# Side-chain preferences of a minibinder for a bacterial response regulator receiver domain

Target, a bacterial response regulator receiver domain-containing protein: MHILFVDDLPDTRDVFRLAFGIQGHQTSLASNGREAVEAVREAAFDAIIIDVEMPEMNGFDAVTHIRGLEHGIKVPIIMFTAYGDNEAQEKSTAAGADLLLHKPILPQELLLRIEQLST

Starting minibinder, 78 residues: DPFQFEFDASPENVDASTELFLDALADYIDDGGDAQSAADSFFNFFYILTALPSYRRLVRKNSRKIKRVIRKLERVLQ

Predicted structure:
Amino acid sequence: MHILFVDDLPDTRDVFRLAFGIQGHQTSLASNGREAVEAVREAAFDAIIIDVEMPEMNGFDAVTHIRGLEHGIKVPIIMFTAYGDNEAQEKSTAAGADLLLHKPILPQELLLRIEQLST
Amino acid sequence: DPFQFEFDASPENVDASTELFLDALADYIDDGGDAQSAADSFFNFFYILTALPSYRRLVRKNSRKIKRVIRKLERVLQ
């Protein structure tokens, strides 16, 4: 798969890219919501994984924008957050994400969830 | 022999334990340790970090050591 992974911490992006690469997946990285929107405008991905807690554009706003793009309409989107409550779940659904997962999440679990969504 | 390290995520010990984990894992890889064991241990370590309130601070503080471990793993997992 070709995965877009969105997180503001450079080392976190590199760790997840390494973990997905070991499983044979290609990973593109974005450091914020705006970069993620631009990446989706320019290419199609098999899945998008996006952190909720980003400083400039939060993950919910990014997903809303992505769902307005040609390549973003149907792509599986998983959000992950440290602070998953009912409000976060409602915002995730309203933005158009397919799943909201609570940290901690192993890279292998993310891949399993993507595969389940893509069936 | 698999990599063995008892990571202590308690607030009072997590800073030191993170540095010790990363140093010990780097040494294990350099000493010809099992590549799959090293990778599994590193991802489980990162899994634990993502759940901590100090996650962002610990990642930023240890960025150089994290990058070093990533590069070492990339070489041995080709």

The site comprises a largely nonpolar helical face of the target (Thr12, Val15, Phe16, Leu18, Ala19, Ile22), the segment from Lys103 to Pro107, and an acidic region around Leu9 (Asp8, Asp11, Asp14, Asp51, Glu53). Binder helix 2 spans the first two, while helix 3 runs from the acidic region along the helical face. All structures and outcomes here are computed, and none has been confirmed by experiment. Each mutant is built on and compared with the current lead, the best design so far.

## Helix 2 and the two ends of helix 3

F46L/Y47R/T50N is predicted to bind far more weakly than the starting design. In the start, Phe46 rests on target Thr12 and Val15, Tyr47 covers target Pro104, Ile105 and Leu106, and Thr50 grazes that loop. The mutant cannot be placed reliably. Removing two aromatic rings and bringing a charge to a nonpolar surface may both contribute.

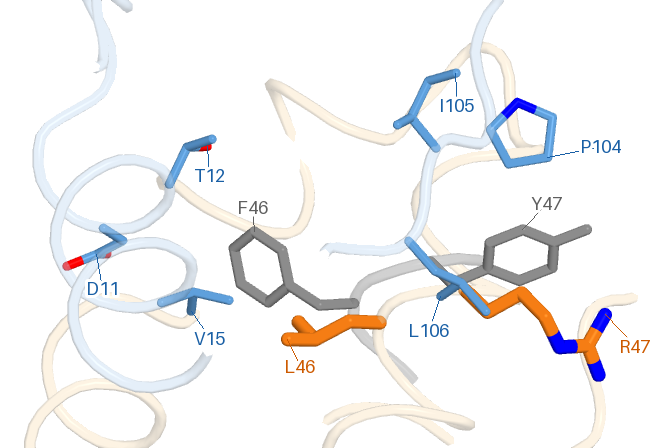
Y47R and F46L near target Thr12, Val15 and Pro104 to Leu106, with old side chains gray, new ones orange and target residues blue. These views use one predicted model apiece and draw its polar contacts as dashes; a bond that most other predictions lack is treated as absent in the text.

F46L/Y47D/R56K also scores far below the start. Besides the same two rings, it replaces Arg56, which forms salt bridges with target Asp8 and Asp51 and a hydrogen bond to the target's Glu53 backbone. Lysine keeps the charge but lacks arginine's broad hydrogen-bonding group. The binding mode is uncertain, and no single change can be blamed.

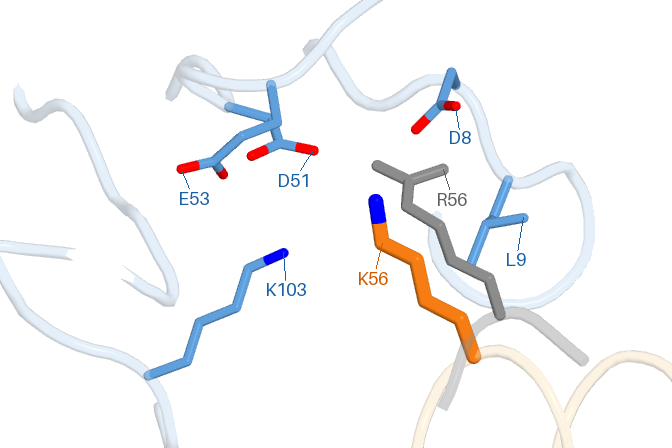
R56K among target Asp8, Leu9, Asp51 and Glu53.

L77T is predicted to boost binding and becomes the current lead. Leucine and the smaller, more polar threonine both lie against target Ile22, so the contacts do not explain the gain.

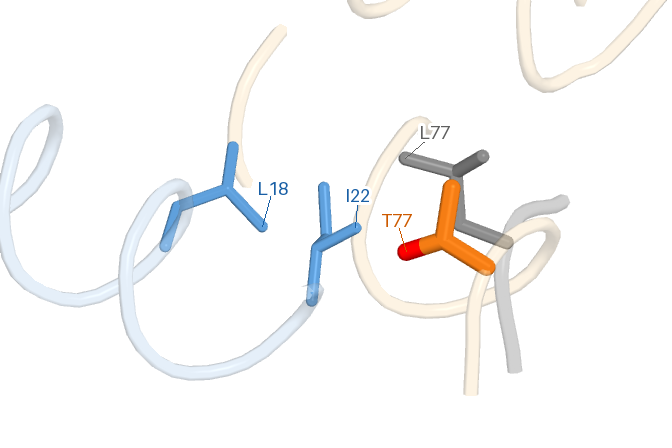
L77T beside target Leu18 and Ile22.

## The nonpolar center and the acidic pocket

F43Y/F46Q/Y47V is strongly disfavored by the calculation, which finds no dependable arrangement for the complex. In the lead, Phe43 sits among target Val15, Leu18, Ala19 and Ile22. A hydroxyl here and an amide at 46 may be costly to bury, while valine at 47 offers less reach than tyrosine.

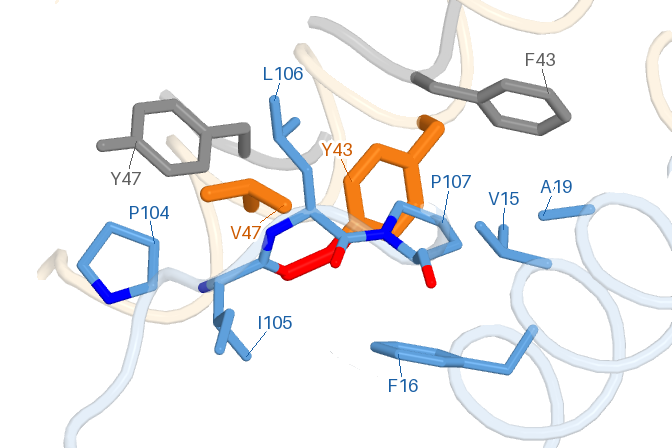
F43Y and Y47V near target Val15, Ala19 and Pro104 to Pro107.

For Y47L/R56Y/R60E, the predicted effect is negative. Leu47 meets target Phe16 and Ile105 to Pro107, Tyr56 replaces the salt bridge to target Asp8 with a hydrogen bond, and Glu60 gives up a marginal contact with target Leu9. Lost positive charge near the acidic region plausibly outweighs the added packing of Thr50 and Ala51 against target Lys103.

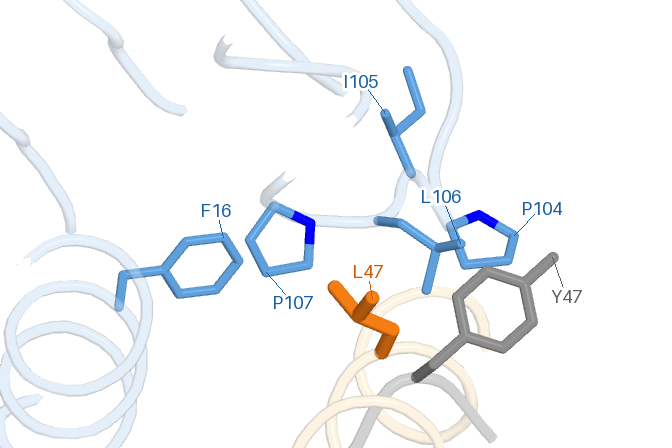
Y47L beside target Phe16 and Pro104 to Pro107.

F42A/R56N/R60A is predicted to diminish binding sharply, and its placement is unreliable. It removes the Phe42 ring from target Val15, the Arg56 charge that pairs with target Asp8, and the peripheral Arg60. Either reduced packing or poorer charge matching could be responsible.

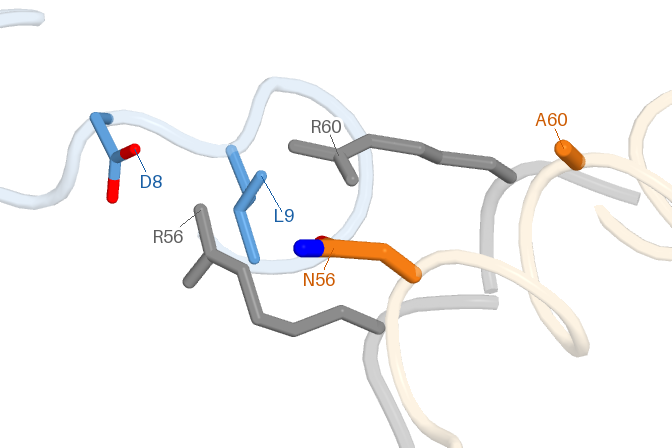
R56N and R60A near target Asp8 and Leu9.

## Helix 2 against the Lys103 to Pro107 segment

F43L/Y47A/T77A is predicted to bind more tightly, and all three changes are carried forward. Leu43 touches target Ala19 and Pro107, covering less of the helical face than phenylalanine. Ala47 retains only target Leu106, Ala77 stays on target Ile22, and Ala51 gains target Lys103. A small residue at 47 may let helix 2 settle against the loop, although this mutant does not isolate that change.

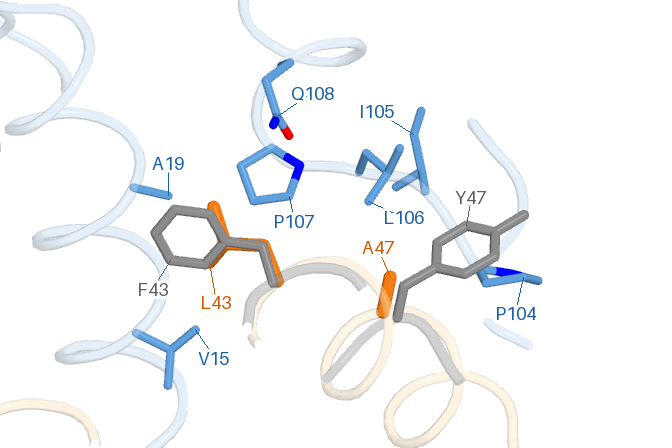
F43L and Y47A near target Val15, Ala19 and Pro104 to Gln108.

L43F/T50Q/Y55F scores about level with the current lead and is not retained. Phe43 recovers target Val15, Leu18 and Ile22. Gln50 trades target Lys103 for Phe16 and a hydrogen bond to the target's Ile105 backbone, while Phe55 loses tyrosine's bond to target Thr12. Ala51 and Val59 also shed contacts, so gains and losses may cancel.

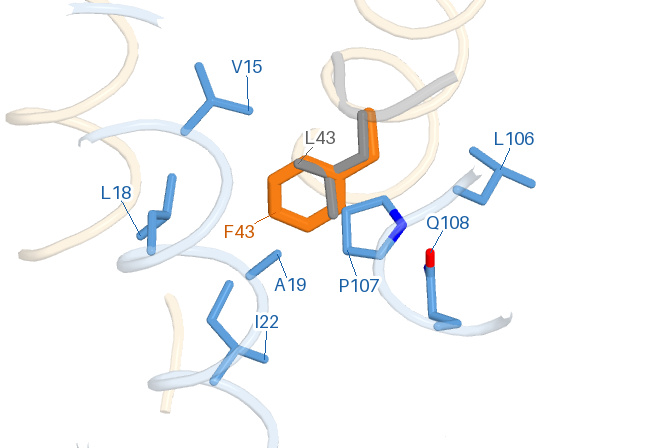
L43F among target Val15, Leu18, Ala19, Ile22 and Pro107.

With A47Y/T50Q/Y55F, predicted binding is again essentially unchanged, and the lead stands. Tyr47 spreads over target Pro104 to Leu106, Gln50 bonds to the target's Ile105 backbone, and Phe55 keeps only target Leu9. Possibly offsetting the broader loop coverage, Leu43 leaves target Pro107 and Ala51 leaves target Lys103.

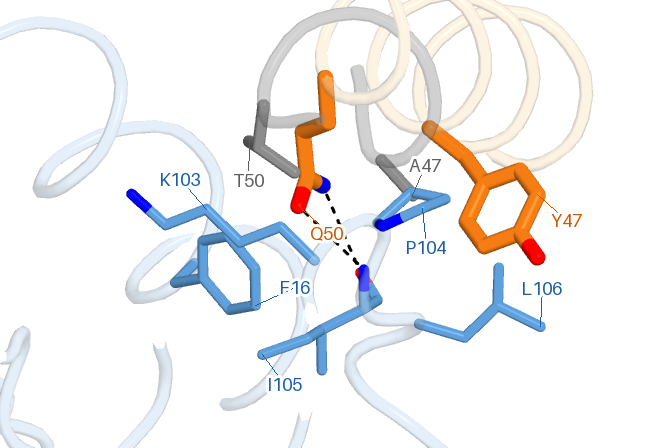
A47Y and T50Q near target Phe16 and Lys103 to Leu106.

A47Y alone is predicted to bind much more weakly. The ring adds target Pro104 and Ile105, but Leu43, Ala51 and Ala77 lose target Pro107, Lys103 and Ile22, respectively. Its bulk may shift the binder away from its other contacts. The preceding mutant suggests that T50Q and Y55F, singly or together, can offset this cost.

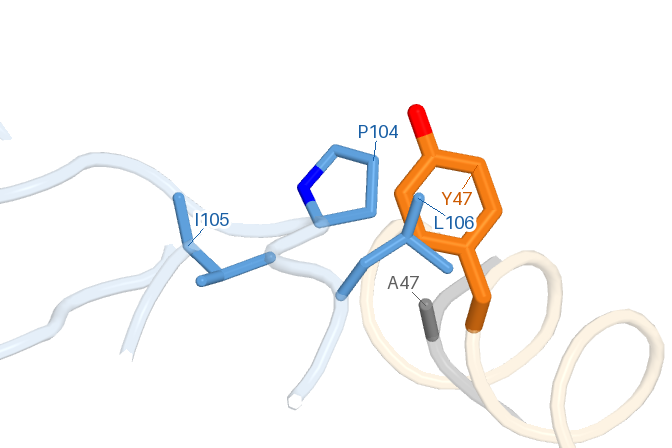
A47Y beside target Pro104, Ile105 and Leu106.

## The Asp11 edge and the Pro104 loop

The calculation disfavors S63K. Ser63 hydrogen-bonds to target Asp11, whereas lysine merely rests against it without a salt bridge, and Ile66 loses its contact with that aspartate. A short hydrogen-bond donor appears to fit better here than a long side chain, even one of complementary charge.

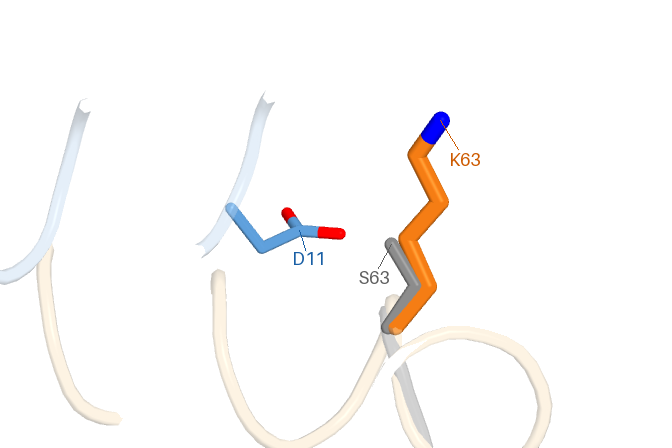
S63K beside target Asp11.

L43F/A47Y/Y55F scores below the current lead. Phe43 and Tyr47 cover more of the target's helical face and loop, but Phe55 cannot bond to target Thr12, and Ala51 again parts from target Lys103. This fits a cost for bulk at 47, though the three effects are not separated.

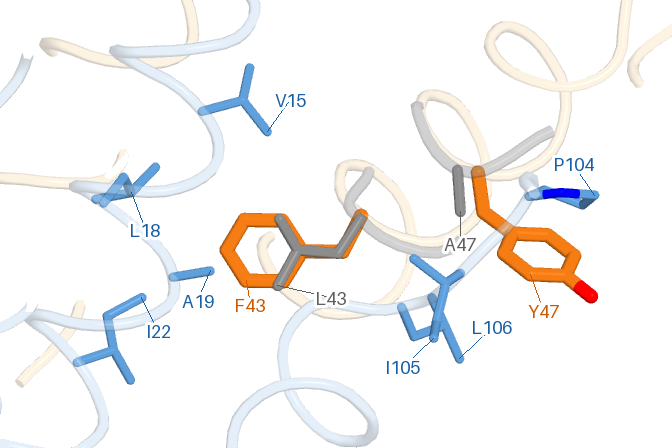
L43F and A47Y near target Val15, Leu18, Ala19, Ile22 and Pro104 to Leu106.

A47D is predicted to diminish binding. Aspartate extends alanine's contact with target Leu106 to Pro104 and Ile105 and bonds to the latter's backbone, while Leu43 loses target Pro107. One hydrogen bond probably does not repay the cost of stripping water from a charge beside nonpolar residues.

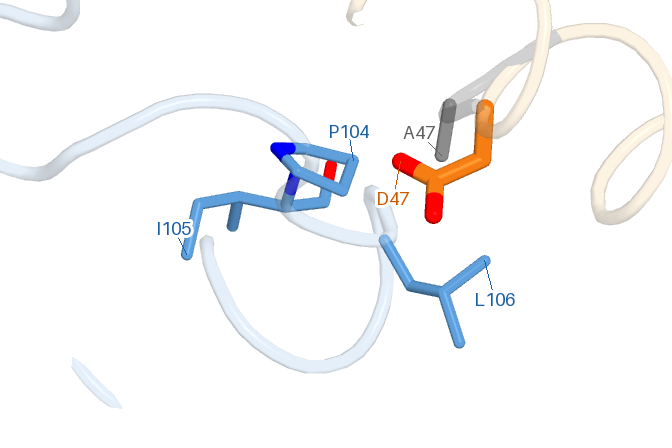
A47D beside target Pro104, Ile105 and Leu106.

The predicted effect of N44D/T50Y/S63G is strongly negative. Asp44 loses a faint contact with target Leu106, and Gly63 forfeits the hydrogen bond to target Asp11. Tyr50 reaches beyond target Lys103 to Phe16 and Pro104, while Phe46 exchanges target Thr12 for Phe16, and Leu43 and Ala51 lose contacts. Crowding at 50 and a flexible glycine within helix 3 are both plausible causes.

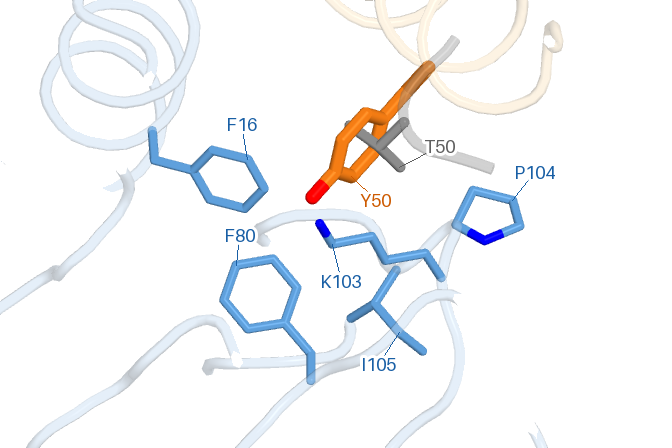
T50Y among target Phe16, Phe80, Lys103, Pro104 and Ile105.

## The target's helical face

D40L/F46A/I48S scores far below the current lead and yields no trustworthy complex. In the lead, Asp40 and Ile48 only brush target Gln108 and Pro104, whereas Phe46 lies against target Thr12 and Val15. Loss of that ring is a likely cause, but the other changes could also disturb the binder.

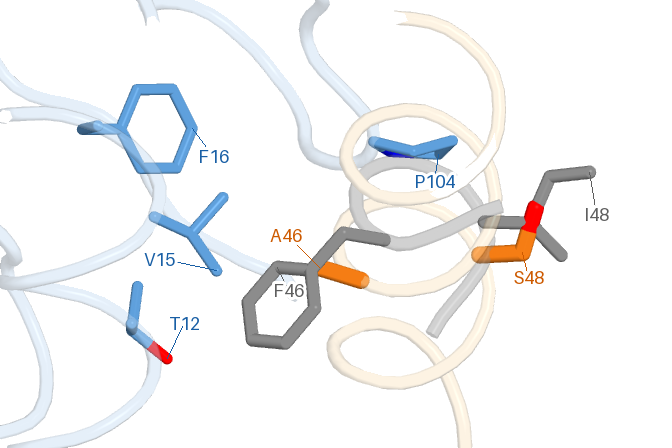
F46A and I48S near target Thr12, Val15, Phe16 and Pro104.

L43F/Y55F/A77T is favored by the calculation and becomes the current lead. Phe43 adds target Val15, Leu18 and Ile22 to leucine's contacts with target Ala19 and Pro107, and Phe46 gains target Phe16. Phe55 keeps target Leu9 without the bond to Thr12, Val59 loses target Leu9, and Thr77 remains on target Ile22. Fuller nonpolar packing may help, but L43F/Y55F brings no gain when combined with T50Q or A47Y instead, so context matters.

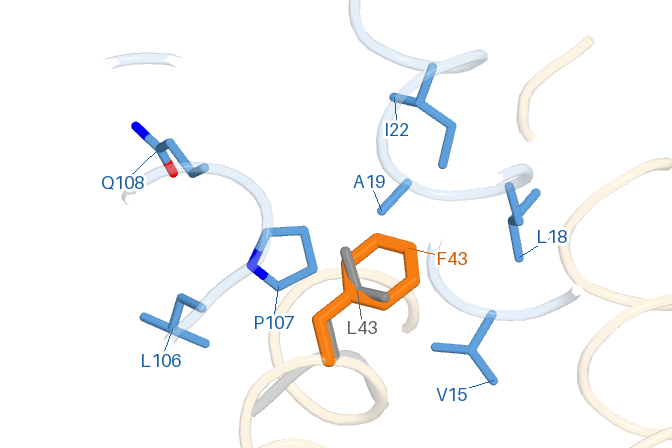
L43F beside target Val15, Leu18, Ala19, Ile22 and Pro107.

## The interface as a whole

This last mutant is the best overall. It differs from the start by Y47A/Y55F/L77T and is predicted to bind far more tightly.

Its sequence is: DPFQFEFDASPENVDASTELFLDALADYIDDGGDAQSAADSFFNFFAILTALPSFRRLVRKNSRKIKRVIRKLERVTQ

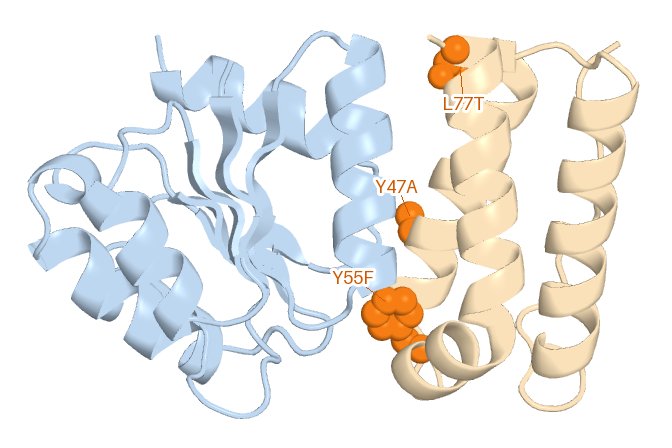
The whole complex, with the target pale blue, the binder pale orange and side chains that differ from the start as orange spheres.

The predictions favor an aromatic center, with binder Phe42, Phe43 and Phe46 gathered around target Val15 and flanked by Ile70 and Leu73. Position 43 also accepts leucine, whereas every mutant lacking Phe46 scores far lower, though always with other changes present. Against the target's Lys103 to Pro107 segment, the favored design has small side chains: Ala47, Thr50 and Ala51. At 77, threonine is preferred to leucine.

Toward the acidic region, the predictions favor keeping Arg56 paired with target Asp8, and Ser63 and Lys67 bonded to target Asp11. An aromatic ring at 55 covers target Leu9, and its hydroxyl appears dispensable. The calculations argue against tyrosine or aspartate introduced alone at 47, lysine at 63, and combinations that remove Phe46 or Arg56. A side chain that touches more of this target can still lower predicted affinity, so each change is best judged together with the contacts it costs elsewhere.